# Designing a minibinder for an NADH:ubiquinone oxidoreductase subunit

The target was the NADH:ubiquinone oxidoreductase 30kDa subunit domain-containing protein from Chloroflexota.

Target sequence: MAQHHNQGPPEESPPDFDQLSQSRRELLALVEDVFQQFHPQPGVLKDLPQLKVDSGSIASLCQTAKDDPRLDFKLLLCLACVDYEKYFQLVYFLQSLTHEQTLVIKTDVPYENPSLPSVTSVWQAADWYEREAHDLFGVDFDGHPDLAPLLLYEEFEGYPGRKEYPLNDYEEF

Starting binder: MEIDDYLIYIIRDKDGEFRARIFKITYNSDGTIKKLEIYDMPLDKFLEQLKDKLSDPKTRIRIIFQL

All structures and outcomes here were predicted by computer, and none was tested experimentally.

## Round 1

The binder mutations L7D + R12K + Q49M + K53Q were expected to hurt, so the starting design remained the incumbent. Binder L7 had rested against target E132, while binder Q49 and K53 had hydrogen-bonded to the backbone of the target's tail, both reaching its last residue, F173. The variant could not be placed reliably. Methionine cannot donate glutamine's hydrogen bonds, but no single mutation could be blamed.

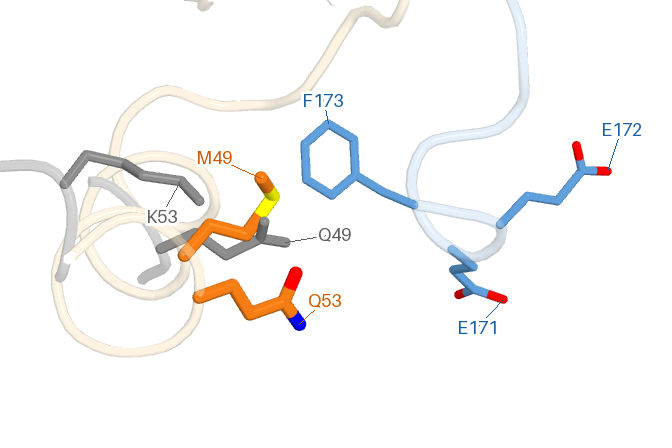
Q49M + K53Q beside target E171, E172 and F173, with old side chains gray, new ones orange and target residues blue. Here and below, any dashes link polar atoms that lie close in one sampled model; the discussion ignores those that don't recur across predictions.

## Round 2

R12K + R21M + F46Y + L50F was inferior by the score and was dropped. On binder strand 2, R21 had hydrogen-bonded to the backbone of target P160, R162 and Y165. Arginine can bridge several carbonyls in a loop, which methionine cannot do. That loss may have contributed, although the variant's position was uncertain and the helix near target F173 had changed too.

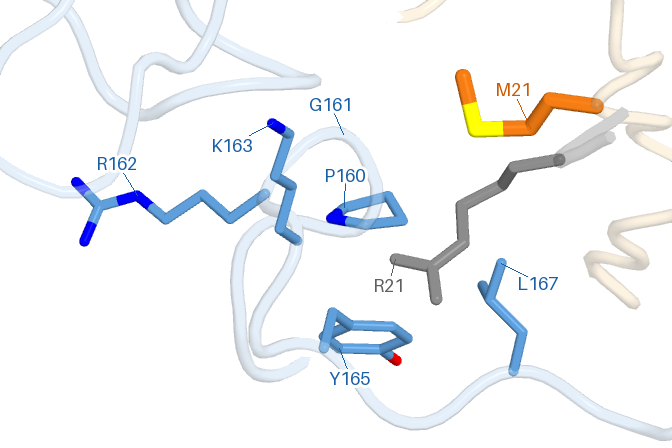
R21M beside target P160, R162, Y165 and L167.

## Round 3

On its own, I38L was expected to hurt, and isoleucine stayed. From binder strand 3, I38 had nestled against target F156, P160 and L167. Leucine is just as large but branches farther from the backbone, so shape probably mattered here. No dependable arrangement emerged to confirm this.

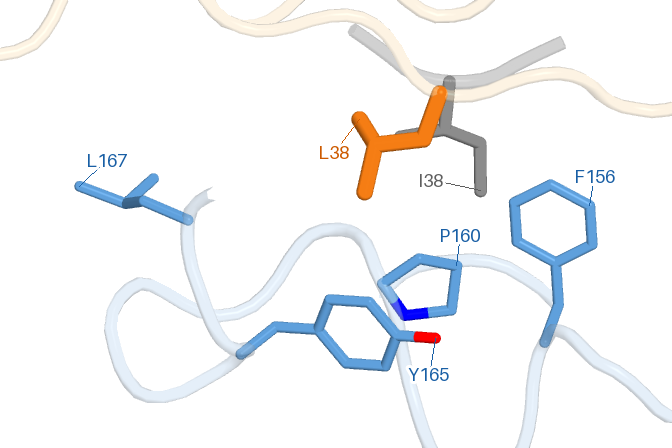
I38L with target F156, P160, Y165 and L167.

## Round 4

D40A + Q49N + F65D was superior by the score and became the incumbent. On strand 3, binder A40 preserved the contact with target L167 and the backbone hydrogen bond to target Y170. The shorter binder N49 still touched target F173 but lost glutamine's hydrogen bonds, and binder position 65 still only grazed target V82. Removing a negative charge beside the target's acidic tail may have helped, but D40A was not tested alone.

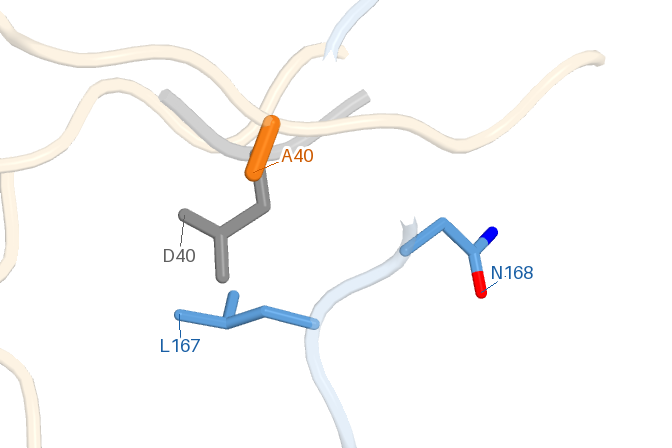
D40A next to target L167 and N168.

## Round 5

F18L + Y27L + E37K + Q66G was expected to help, and all four were carried forward. Binder K37 gained a contact with target Y170, while binder L18 and L27 made no lasting contact. In the binder's terminal loop, G66 kept a backbone hydrogen bond to target K163 but gave up glutamine's bonds to target C81 and D83. Binder Y9 now bonded to that C81 backbone, perhaps because glycine made room, though the credit belonged to the whole set.

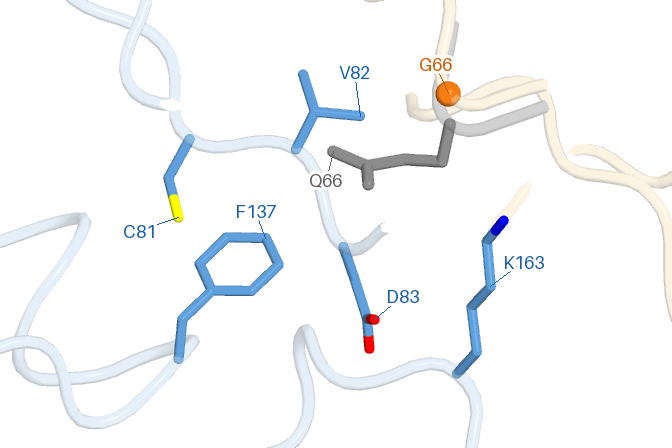
Q66G among target C81, V82, D83, F137 and K163.

## Round 6

By the score, I11Y + F23Q + A40T + L67F was far inferior, and the incumbent stood. On strand 2, binder F23 had covered target L136, P160 and G161, a nonpolar patch poorly suited to glutamine. Binder I11 had touched target K163, and binder A40 had paired with the backbone of the target's tail. Without a trustworthy model of the complex, these possible causes could not be separated.

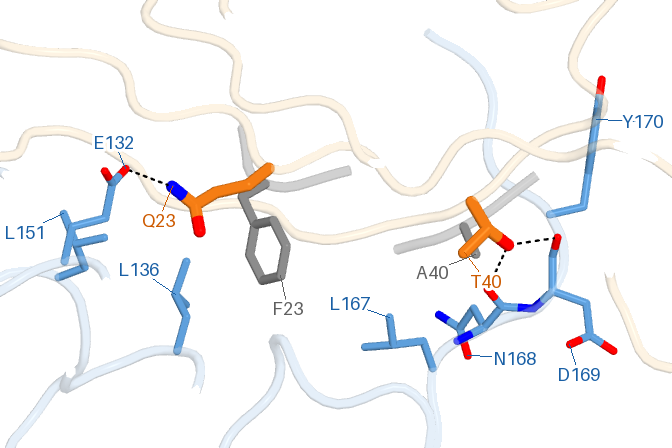
F23Q + A40T with target L136, L151, L167, N168 and Y170.

## Round 7

R19H + R21V + L36I was expected to hurt badly and was discarded. Binder R19 had formed a salt bridge with target D169, binder R21 had gripped the target's loop backbone, and binder L36 had touched target L151. Histidine is mostly neutral and valine's side chain cannot hydrogen-bond, so losing both arginines plausibly explained why the variant found no convincing placement.

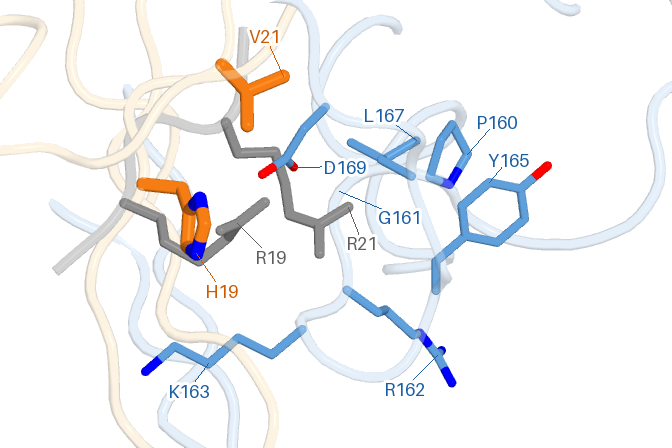
R19H + R21V, with the variant laid onto the earlier design's pose, near target P160, K163, Y165 and D169.

## Round 8

The single mutation I33P proved superior by the score and joined the incumbent. In a binder loop, proline touched target W128, L150 and L151 just as isoleucine had, so the contacts did not explain the gain. Proline restricts the backbone and may have steadied the loop while still presenting a nonpolar face.

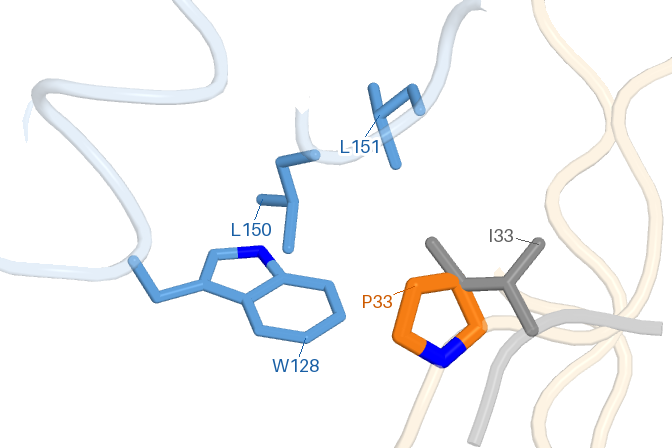
I33P against target W128, L150 and L151.

## Round 9

Y9R was far inferior by the score, so tyrosine remained. From binder strand 1, Y9 had lain against target C81 and F137 and hydrogen-bonded to the C81 backbone. Arginine can also donate hydrogen bonds, yet it left the binding arrangement unresolved. The site probably favored a neutral ring with a polar tip over a flexible, charged chain.

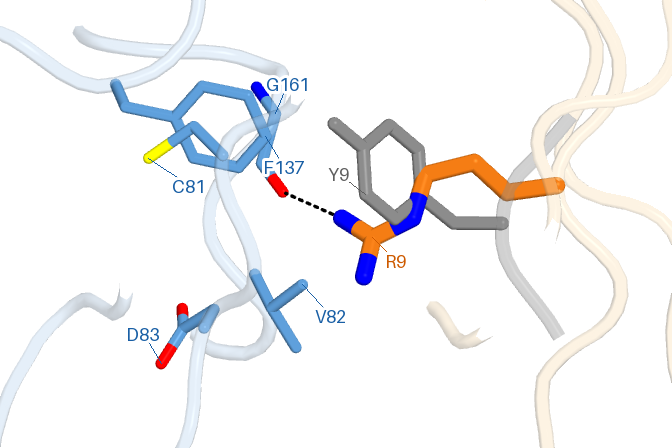
Y9R near target C81, V82, F137 and G161.

## Round 10

L7N + P33M + F46Y + G66Q was expected to hurt severely and was not kept. It replaced the recently adopted proline and glycine, and put more polar groups where binder L7 had met target E132 and binder F46 had met target F173. The new contacts were too uncertain to read, leaving the cause open.

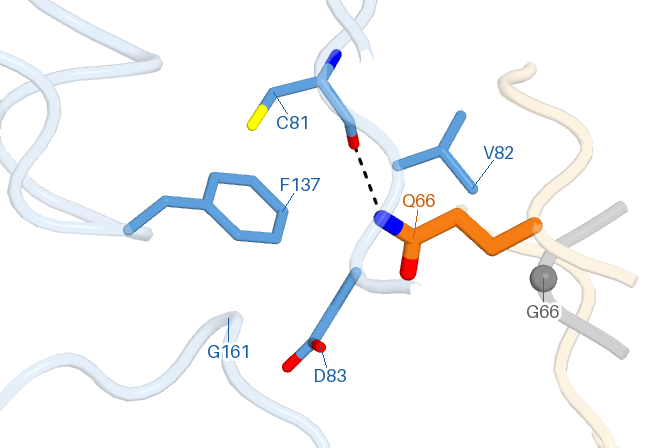
G66Q beside target C81, V82, D83 and F137.

## Round 11

T59I was roughly level by the score, and the incumbent kept threonine. Neither side chain at this strand 4 position engaged the target consistently. Elsewhere, binder K37 gained a hydrogen bond to target Y170, with no evident benefit.

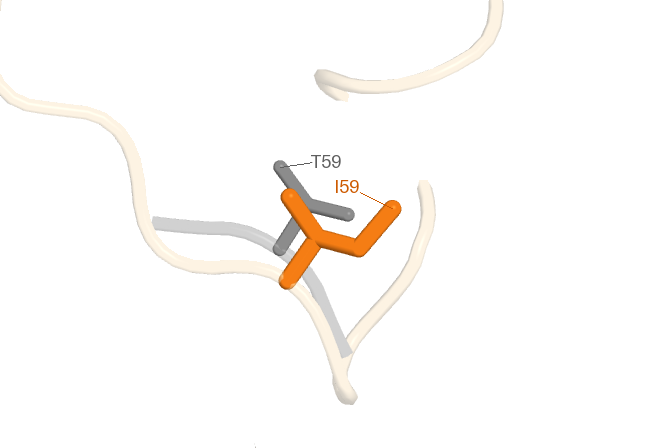
T59I, with no target residue near enough to draw.

## Round 12

R19Y + I25M + P33W + A40K came out far inferior by the score and was set aside. Binder Y19 lost the salt bridge to target D169, and binder M25 lost isoleucine's contact with target L151. Binder W33 added a hydrogen bond to the target L150 backbone, and binder K40 preserved the backbone pairing. The new bond apparently could not offset the lost charge pair and nonpolar fit, though no mutation was isolated.

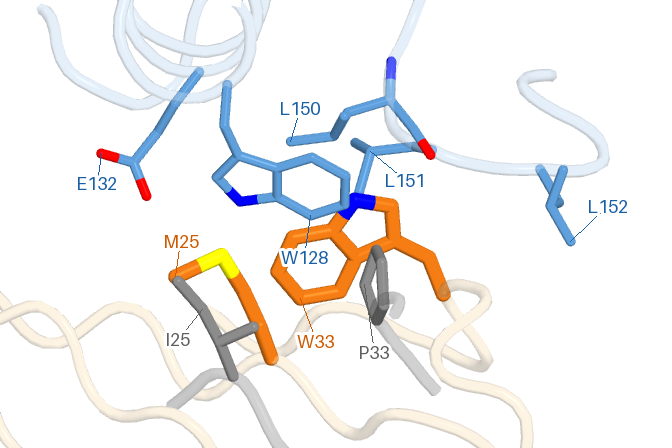
I25M + P33W with target W128, E132, L150 and L151.

## Round 13

L36F + R62Y + L67D was expected to hurt greatly, leaving the incumbent in place. Tyrosine could not reproduce the salt bridge from binder R62, on strand 4, to target E132. Phenylalanine may also have crowded the spot where binder L36 met target L151. Both explanations were tentative, since the variant did not settle clearly on the target.

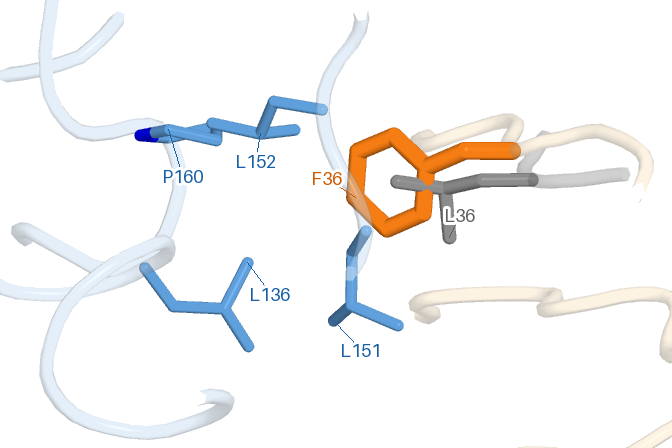
L36F among target L136, L151, L152 and P160.

## Round 14

S29P was expected to make little difference and was not adopted. This binder loop position had no stable target contact with either residue. Compared with round 8, the result suggested that a loop proline's value depended on where it sat.

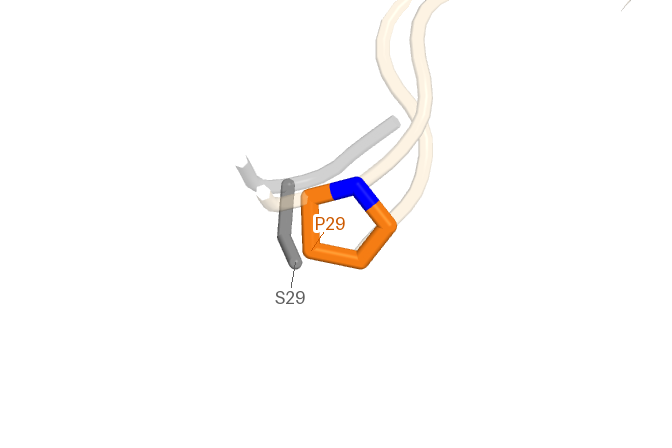
S29P, with no target residue within drawing distance.

## Round 15

K37W + A40Y + N49L + K53W was inferior by the score and went no further. Binder W37 met target E172 instead of Y170, and binder Y40 touched target L167 but lost the backbone hydrogen bonds to target N168 and Y170. On the binder helix, L49 and W53 both let go of target F173. Together, the bulkier residues seemed to fit the tail less well.

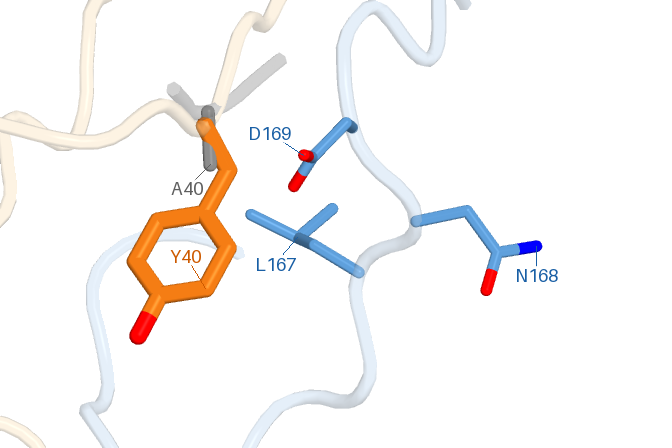
A40Y beside target L167, N168 and D169.

## Round 16

Y6L + K37E + G66D + L67H was expected to hurt considerably, and the incumbent held. Binder L6 still touched target F173, but binder E37 lost target Y170. Binder D66 met target V82 and gave up the backbone bond to target K163, while binder Y9 lost its hold on target C81. Added negative charge near acidic stretches of the target may have contributed, as may the loss of glycine's flexibility.

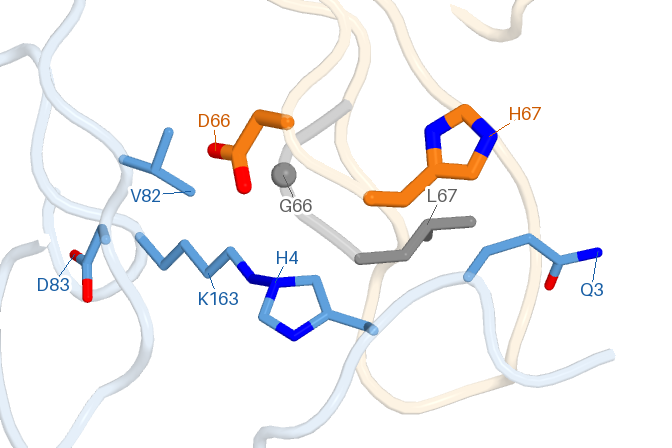
G66D + L67H near target Q3, H4, V82, D83 and K163.

## Round 17

By the score, F23E alone was far inferior, so phenylalanine stayed. The mutation replaced the binder ring covering target L136, P160 and G161 with a carboxylate, and no credible placement remained. Together with the glutamine variant in round 6, this suggested that the patch needed nonpolar cover.

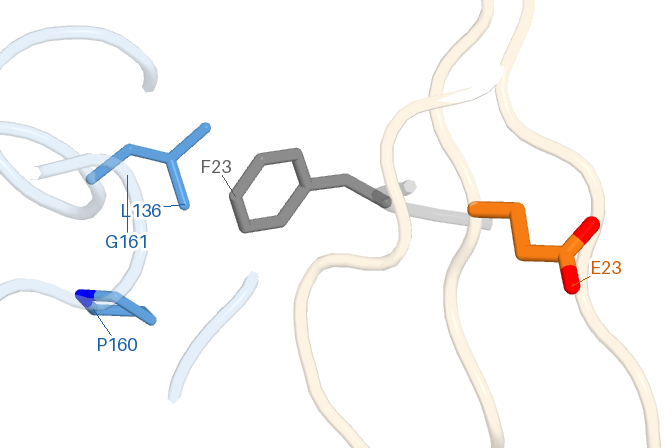
F23E facing target L136, P160 and G161.

## Round 18

K53N was expected to hurt, and lysine was retained. Binder K53 had lain against target F173, which asparagine only brushed. Binder I8 also lost that contact, and binder M41 lost target E172. Lysine's long, flexible chain probably helped seat the tail, and its charge may have suited the acidic chain end.

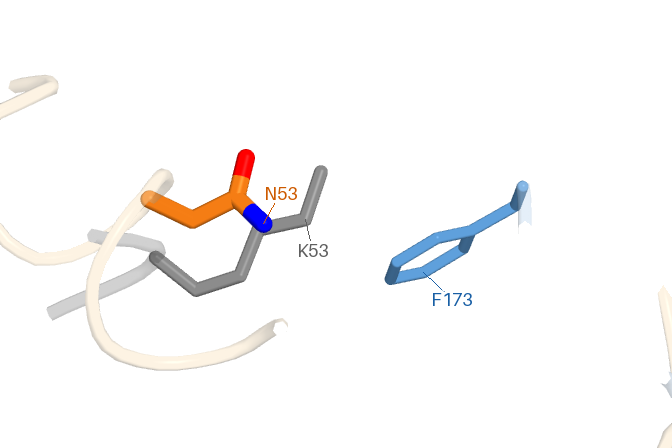
K53N next to target F173.

## Round 19

Y6L by itself was superior by the score and was adopted. On strand 1, leucine maintained tyrosine's contact with target F173. Binder I22, Y39 and M41 gained contacts with target F173, E172 and Y170, respectively, while binder I8, K37 and A40 lost contacts with target F173, Y170 and N168. The smaller side chain may have let the tail settle more comfortably. The setback in round 16 therefore probably came from the other mutations or their combination with this one.

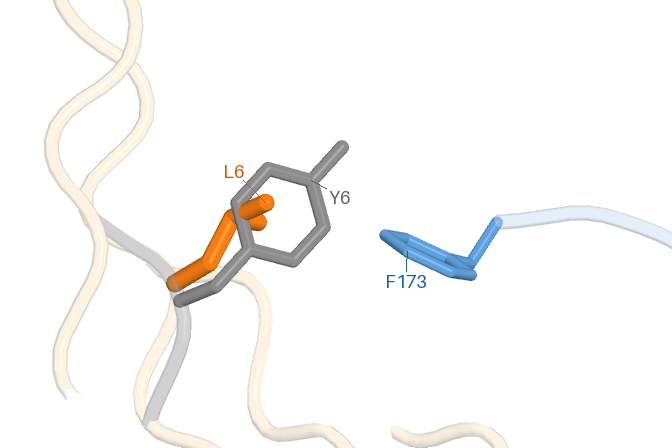
Y6L beside target F173.

## What the predictions favored

The best design emerged in round 19 and was far superior to the start by the score. It carried Y6L + F18L + Y27L + I33P + E37K + D40A + Q49N + F65D + Q66G.

Final binder: MEIDDLLIYIIRDKDGELRARIFKITLNSDGTPKKLKIYAMPLDKFLENLKDKLSDPKTRIRIIDGL

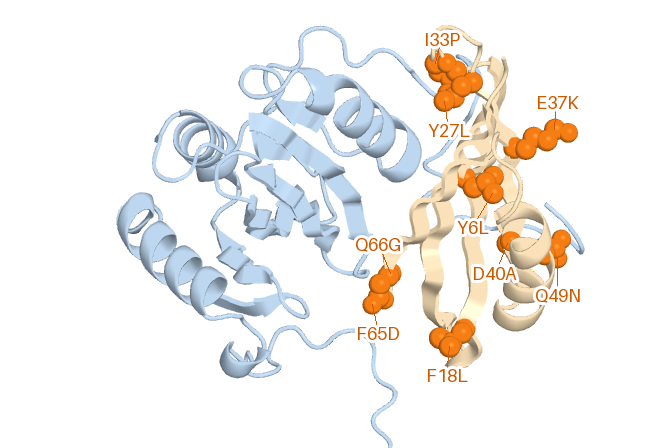
The whole final complex, with the target pale blue, the binder pale orange and side chains that differ from the start as orange spheres.

The predictions favored closely fitted nonpolar side chains. Single mutations supported binder Y9 against target C81 and F137, binder F23 over target L136 and P160, binder I38 beside target P160 and L167, and binder P33 against target W128 and L150. Binder I25 and L36 extended this surface to target L151.

Along the target's acidic tail, the favored binder paired its backbone with target Y170 through a small A40, and surrounded target F173 with its own L6, I22, Y39, M41, F46, N49 and K53. Of these, only the compact L6 and the long K53 were tested individually. Grouped mutations gave less direct support for binder R19 and R62 as salt-bridge partners of target D169 and E132, for binder R21 as a donor to the target's loop backbone, and for glycine at binder position 66.

For predicted binding, the changes to avoid were charges replacing the binder's rings at 9 and 23, altered branching at 38, a shorter side chain at 53 and, more tentatively, loss of the interface arginines or added bulk along the target's tail.